# Side-chain swaps in a nanobody against glutamate racemase

The target is glutamate racemase from Vibrio vulnificus.

Target sequence: MESSNQPNVLIFDSGVGGLSVFQEINKRLPEVNYYYLFDNQAYPYGELSQETLLARVEALVVKMTQQFAIDLVVIACNTASTIVLPTLRAKLPIPVVGVVPAIKPASLLANRAVGLIATPATVTRQYTHDLIRDFAHEKEVELLGSTRLVDIAEEKLRGRQVDQQELAMILKPMKHKVDVAVLGCTHFPLLKEEIQQVLGDEIILVDSGEAIARRVQSLLHQLSPQSTKTPWRIFSTAQPWDEAALNGSLKTMGFNAIELYPL

Starting nanobody, numbered sequentially along the chain: QVQLVESGGGLVQPGGRLRLSCAASGFTFRLMSMQWYRQSPGTERELVAAILSDGTVIDYGDSVKGRFTISRDNAKTTVYLEMNSLKPEDTATYYCSATDFLGQYWGRGTQVTVSS

All structures and binding effects described here are predicted by computation, not measured in a laboratory.

## Step 1: F101P

In the binder's CDR3, Phe101 touches the target's Ser81, Thr82, Leu85, Gly98, Val99, Val100 and Tyr127, and its backbone hydrogen-bonds to Arg89 and Gly98. Predicted affinity following F101P, with the starting design as reference, increases, and this design becomes the running best.

Pro101 keeps both hydrogen bonds but lies against only Gly98, Val99 and Val100, while the binder's Leu31 loses touch with Asp134. Since contact shrinks, the benefit may come from proline holding the loop in a suitable shape.

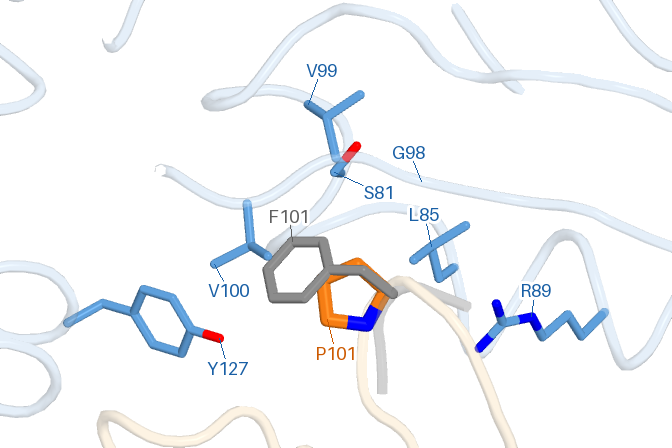
F101P near the target's Arg89, Gly98, Val99 and Val100, with the old side chain gray, the new one orange and target residues blue. Only one of the repeated predictions is pictured each time, with dashes for its possible hydrogen bonds; the discussion ignores those that don't recur across predictions.

## Step 2: R30S and L52F

Arg30 in CDR1 lies against the target's Asp130 and like-charged Arg133 and forms a salt bridge with Asp134; Leu52 in CDR2 touches Ile83. When R30S and L52F enter the binder, predicted affinity falls sharply, and both are discarded.

No reliable binding arrangement emerges. Lost charge or added bulk could be responsible, and the pair does not separate them.

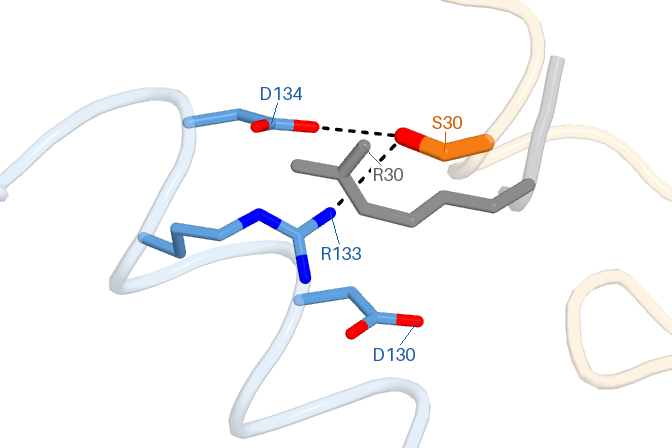
R30S beside the target's Asp130, Arg133 and Asp134.

## Step 3: L31P and A50L

Leu31 in CDR1 nestles among the target's Tyr127, Asp130, Leu131 and Phe135, while Ala50 in CDR2 grazes Pro86. The computed binding call for L31P with A50L is a large loss, and neither is kept.

The binder cannot be placed with confidence. Proline may fit the largely hydrophobic patch poorly, or the added leucine may crowd Pro86.

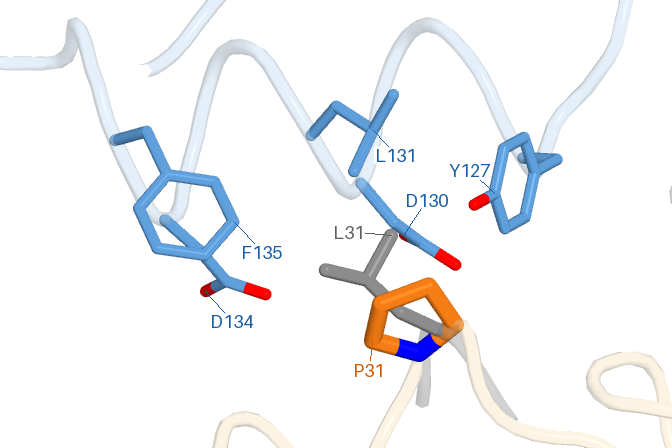
L31P with the target's Tyr127, Asp130, Leu131, Asp134 and Phe135.

## Step 4: L102P

Leu102 in CDR3 rests against the target's Arg215 and hydrogen-bonds to it through the backbone. Predicted affinity following L102P decreases relative to the running best, which stands.

The modelled complex is uncertain. A second consecutive proline may overconstrain the loop while removing leucine's reach.

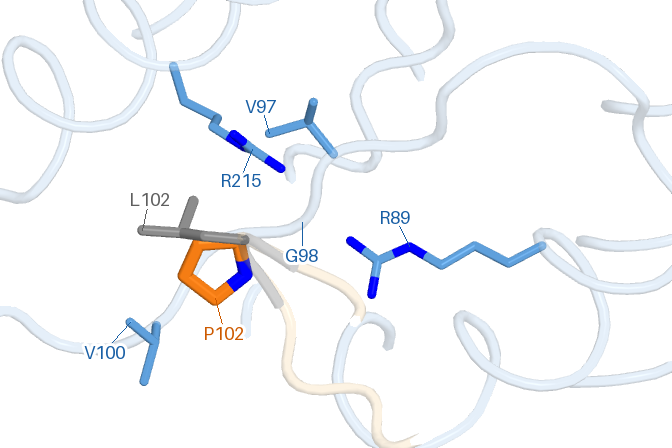
L102P near the target's Arg89, Val97, Gly98, Val100 and Arg215.

## Step 5: L31K and T99S

Leu31 contacts the target's Tyr127, Asp130, Leu131 and Phe135, and Thr99 in CDR3 touches Arg89. With L31K and T99S in the binder, predicted affinity drops steeply, so both are set aside.

No dependable pose results. Burying lysine's charge among hydrophobic residues is a plausible cost, although serine's missing methyl group may also matter.

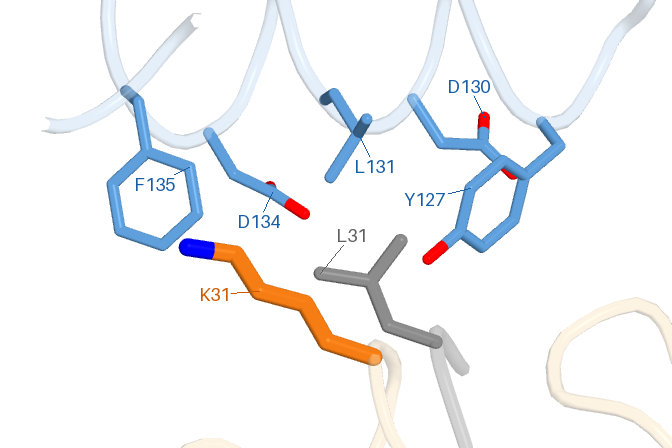
L31K with the target's Tyr127, Asp130, Leu131, Asp134 and Phe135.

## Step 6: P101I

The binder's Pro101 sits against the target's Gly98, Val99 and Val100, with backbone hydrogen bonds to Arg89 and Gly98. The predicted call for P101I is a large loss, and proline stays.

The binder's position becomes uncertain. Both phenylalanine and proline are accommodated here, so hydrophobicity alone seems insufficient; isoleucine's branching next to the backbone may be awkward.

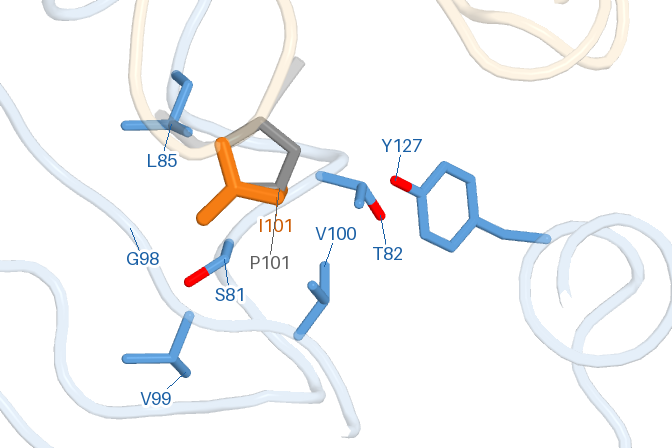
P101I near the target's Leu85, Gly98, Val99, Val100 and Tyr127.

## Step 7: L52V

The binder's Leu52 meets the target's helical Ile83. Modelled affinity following L52V decreases greatly, leaving the running best unchanged.

There is no trustworthy pose to inspect, but valine, one carbon shorter, may fail to reach Ile83.

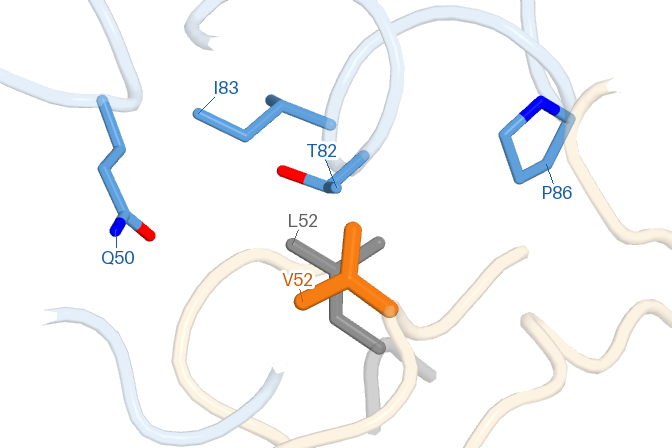
L52V near the target's Gln50, Thr82, Ile83 and Pro86.

## Step 8: T99D

The binder's Thr99 lies against the target's Arg89 without offering it a countercharge. When T99D is introduced, predicted affinity rises strongly, giving a new running best.

Asp99 forms a salt bridge with Arg89 and touches both it and Pro86. The carboxylate probably secures an arginine that already hydrogen-bonds to the CDR3 backbone.

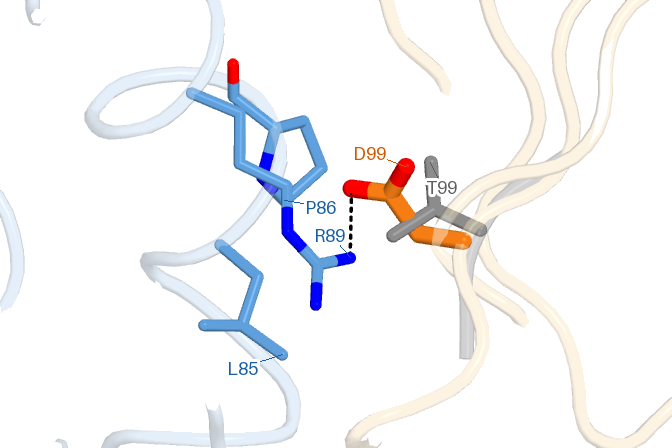
T99D beside the target's Leu85, Pro86 and Arg89.

## Step 9: L102F

The binder's Leu102 now touches the target's Ile212 as well as Arg215. The computed call for L102F is a gain, and the swap is carried forward.

Phe102 retains those contacts and the backbone bond to Arg215 while reaching Val97 and Ala211; the binder's Gln104 also gains contact with Arg89. The larger ring probably covers this hydrophobic patch more fully.

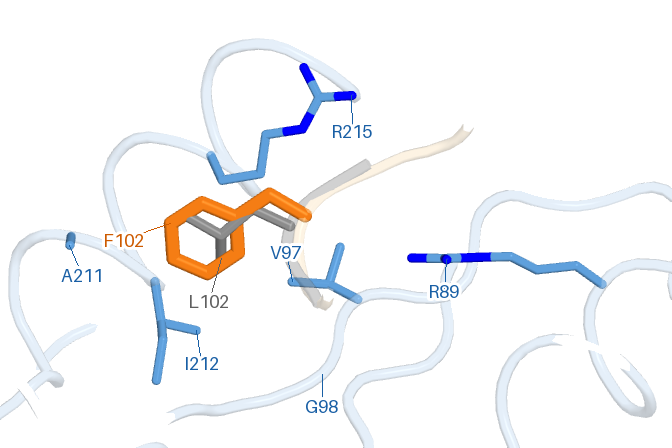
L102F among the target's Val97, Ala211, Ile212 and Arg215.

## Step 10: V57T

Val57 in CDR2 has no consistent contact with the target. Predicted affinity following V57T decreases markedly against the running best, so valine stays.

Thr57 nevertheless gains a hydrogen bond to the target's Gln50. The contacts do not explain the loss.

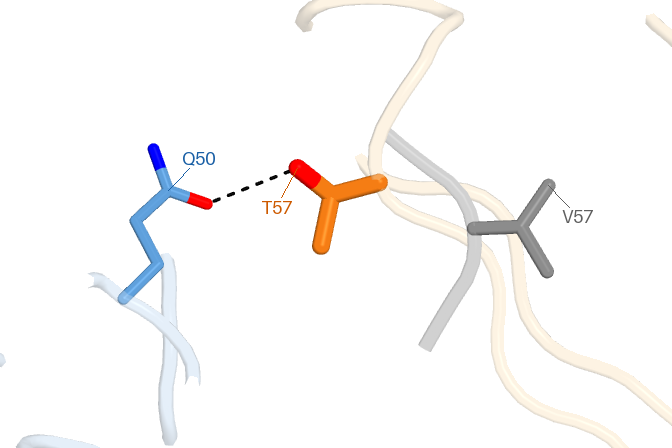
V57T with the target's Gln50.

## Step 11: S53T and G103Y

Ser53 in CDR2 only brushes the target's Tyr127, and Gly103 in CDR3 makes a backbone hydrogen bond to Arg89. With S53T and G103Y together, predicted affinity rises, and both join the running best.

Thr53 settles against Tyr127, while Tyr103 keeps the backbone bond and leans on Arg215. Elsewhere, the binder's Arg30 gains a salt bridge with Asp130 and its Tyr60 a hydrogen bond to Thr87, though Asp99 loses contact with Pro86. The added methyl group and aromatic ring may each improve packing, but neither can be credited alone.

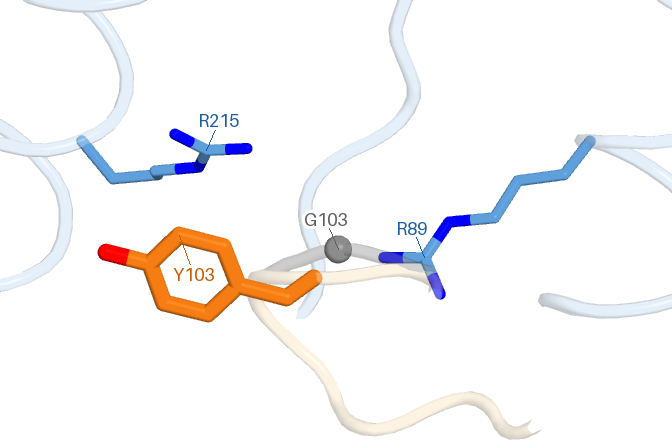
G103Y beside the target's Arg89 and Arg215.

## Step 12: F102G

The binder's Phe102 covers the target's Val97, Ala211, Ile212 and Arg215. The predicted call for F102G is a heavy loss, and phenylalanine remains.

Gly102 preserves only the backbone hydrogen bond to Arg215. This suggests that side-chain packing supplies much of the position's value, though glycine may also loosen the loop.

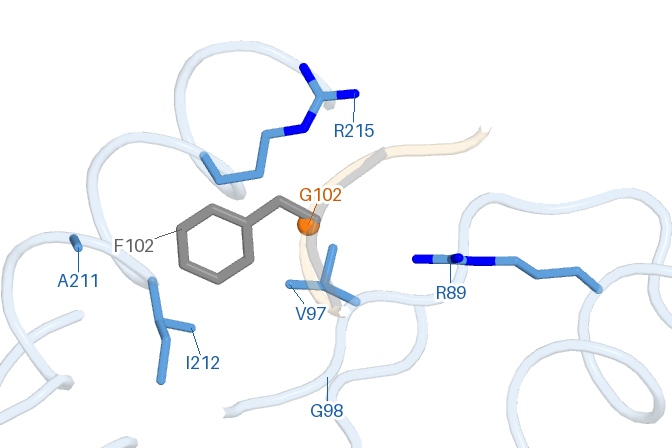
F102G near the target's Val97, Ala211, Ile212 and Arg215.

## Step 13: Q35I and F102E

Gln35 in CDR1 touches the target's Pro86, and Phe102 occupies the patch between Val97 and Arg215. Computed affinity following Q35I and F102E decreases sharply, and the pair is dropped.

Ile35 still meets Pro86, but Glu102 keeps only the backbone bond, forming no salt bridge with Arg215. The binder's Arg30 also loses its bridge to Asp130, and Asp99 its packing against Arg89. Losing the ring is the likely cause, given step 12, although Q35I may contribute.

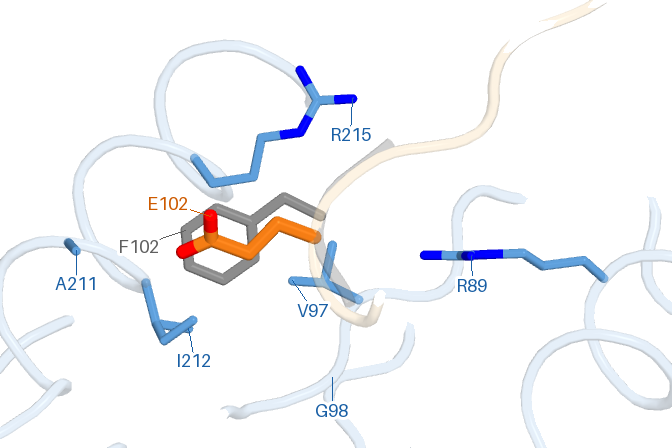
F102E near the target's Val97, Ala211, Ile212 and Arg215.

## Step 14: L52V

The binder's Leu52 still touches the target's Ile83, now in a design carrying the swaps from steps 8, 9 and 11. When L52V enters this background, predicted affinity falls, and leucine is retained.

Val52 only skims Thr82 and Ile83. The binder's Ile58 gains contact with Pro86, but three polar links from binder to target disappear: Arg30 to Asp130, Asp54 to Gln50 and Tyr60 to Thr87. Leucine's length probably helps seat the whole binding face.

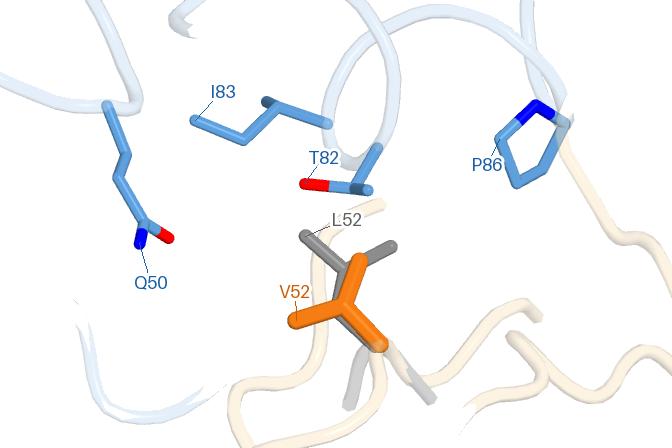
L52V near the target's Gln50, Thr82, Ile83 and Pro86.

## Step 15: R30P

The binder's Arg30 forms a salt bridge with the target's Asp130 and lies against Arg133. The computed call for R30P is essentially no change, and the running best keeps arginine.

Pro30 makes only glancing contact with either residue. Losing the attraction to Asp130 may be offset by relieving repulsion from Arg133.

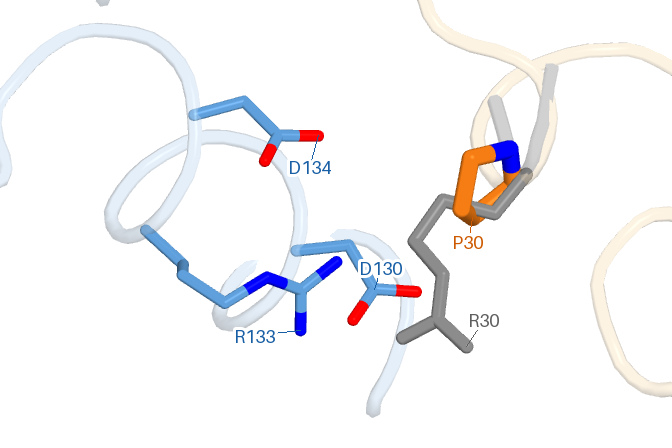
R30P beside the target's Asp130, Arg133 and Asp134.

## The final design and the target's preferences

The best design overall comes from step 11 and carries S53T, T99D, F101P, L102F and G103Y. It is predicted to bind far better than the starting nanobody, with a confidently modelled interface.

Final sequence: QVQLVESGGGLVQPGGRLRLSCAASGFTFRLMSMQWYRQSPGTERELVAAILTDGTVIDYGDSVKGRFTISRDNAKTTVYLEMNSLKPEDTATYYCSADDPFYQYWGRGTQVTVSS

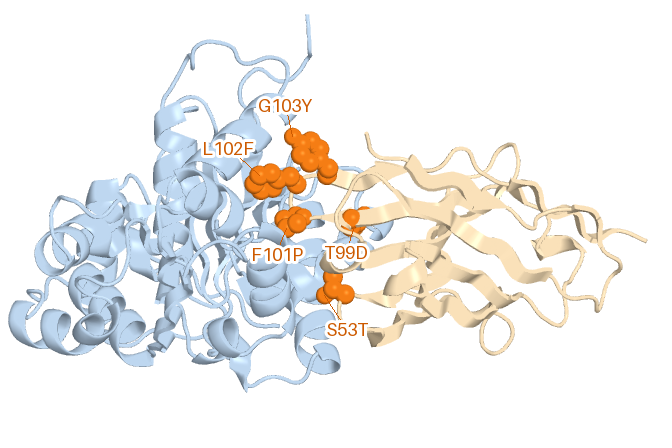
The final complex, with the target pale blue, the binder pale orange and side chains that differ from the start as orange spheres.

The predictions favor a CDR3 with aspartate at 99 to pair with the target's Arg89, proline at 101 against Gly98 to Val100, and a large hydrophobic ring at 102 over Val97, Ala211, Ile212 and Arg215. In the other loops, they favor keeping Leu52 against Ile83 and, on evidence from paired swaps only, Leu31 against Tyr127, Leu131 and Phe135. Thr53 and Tyr103 are favored as a pair, while position 30 tolerates proline in place of arginine.

The predictions argue against isoleucine at 101, glycine, proline and probably glutamate at 102, the shorter valine at 52, and threonine at 57 despite its added hydrogen bond.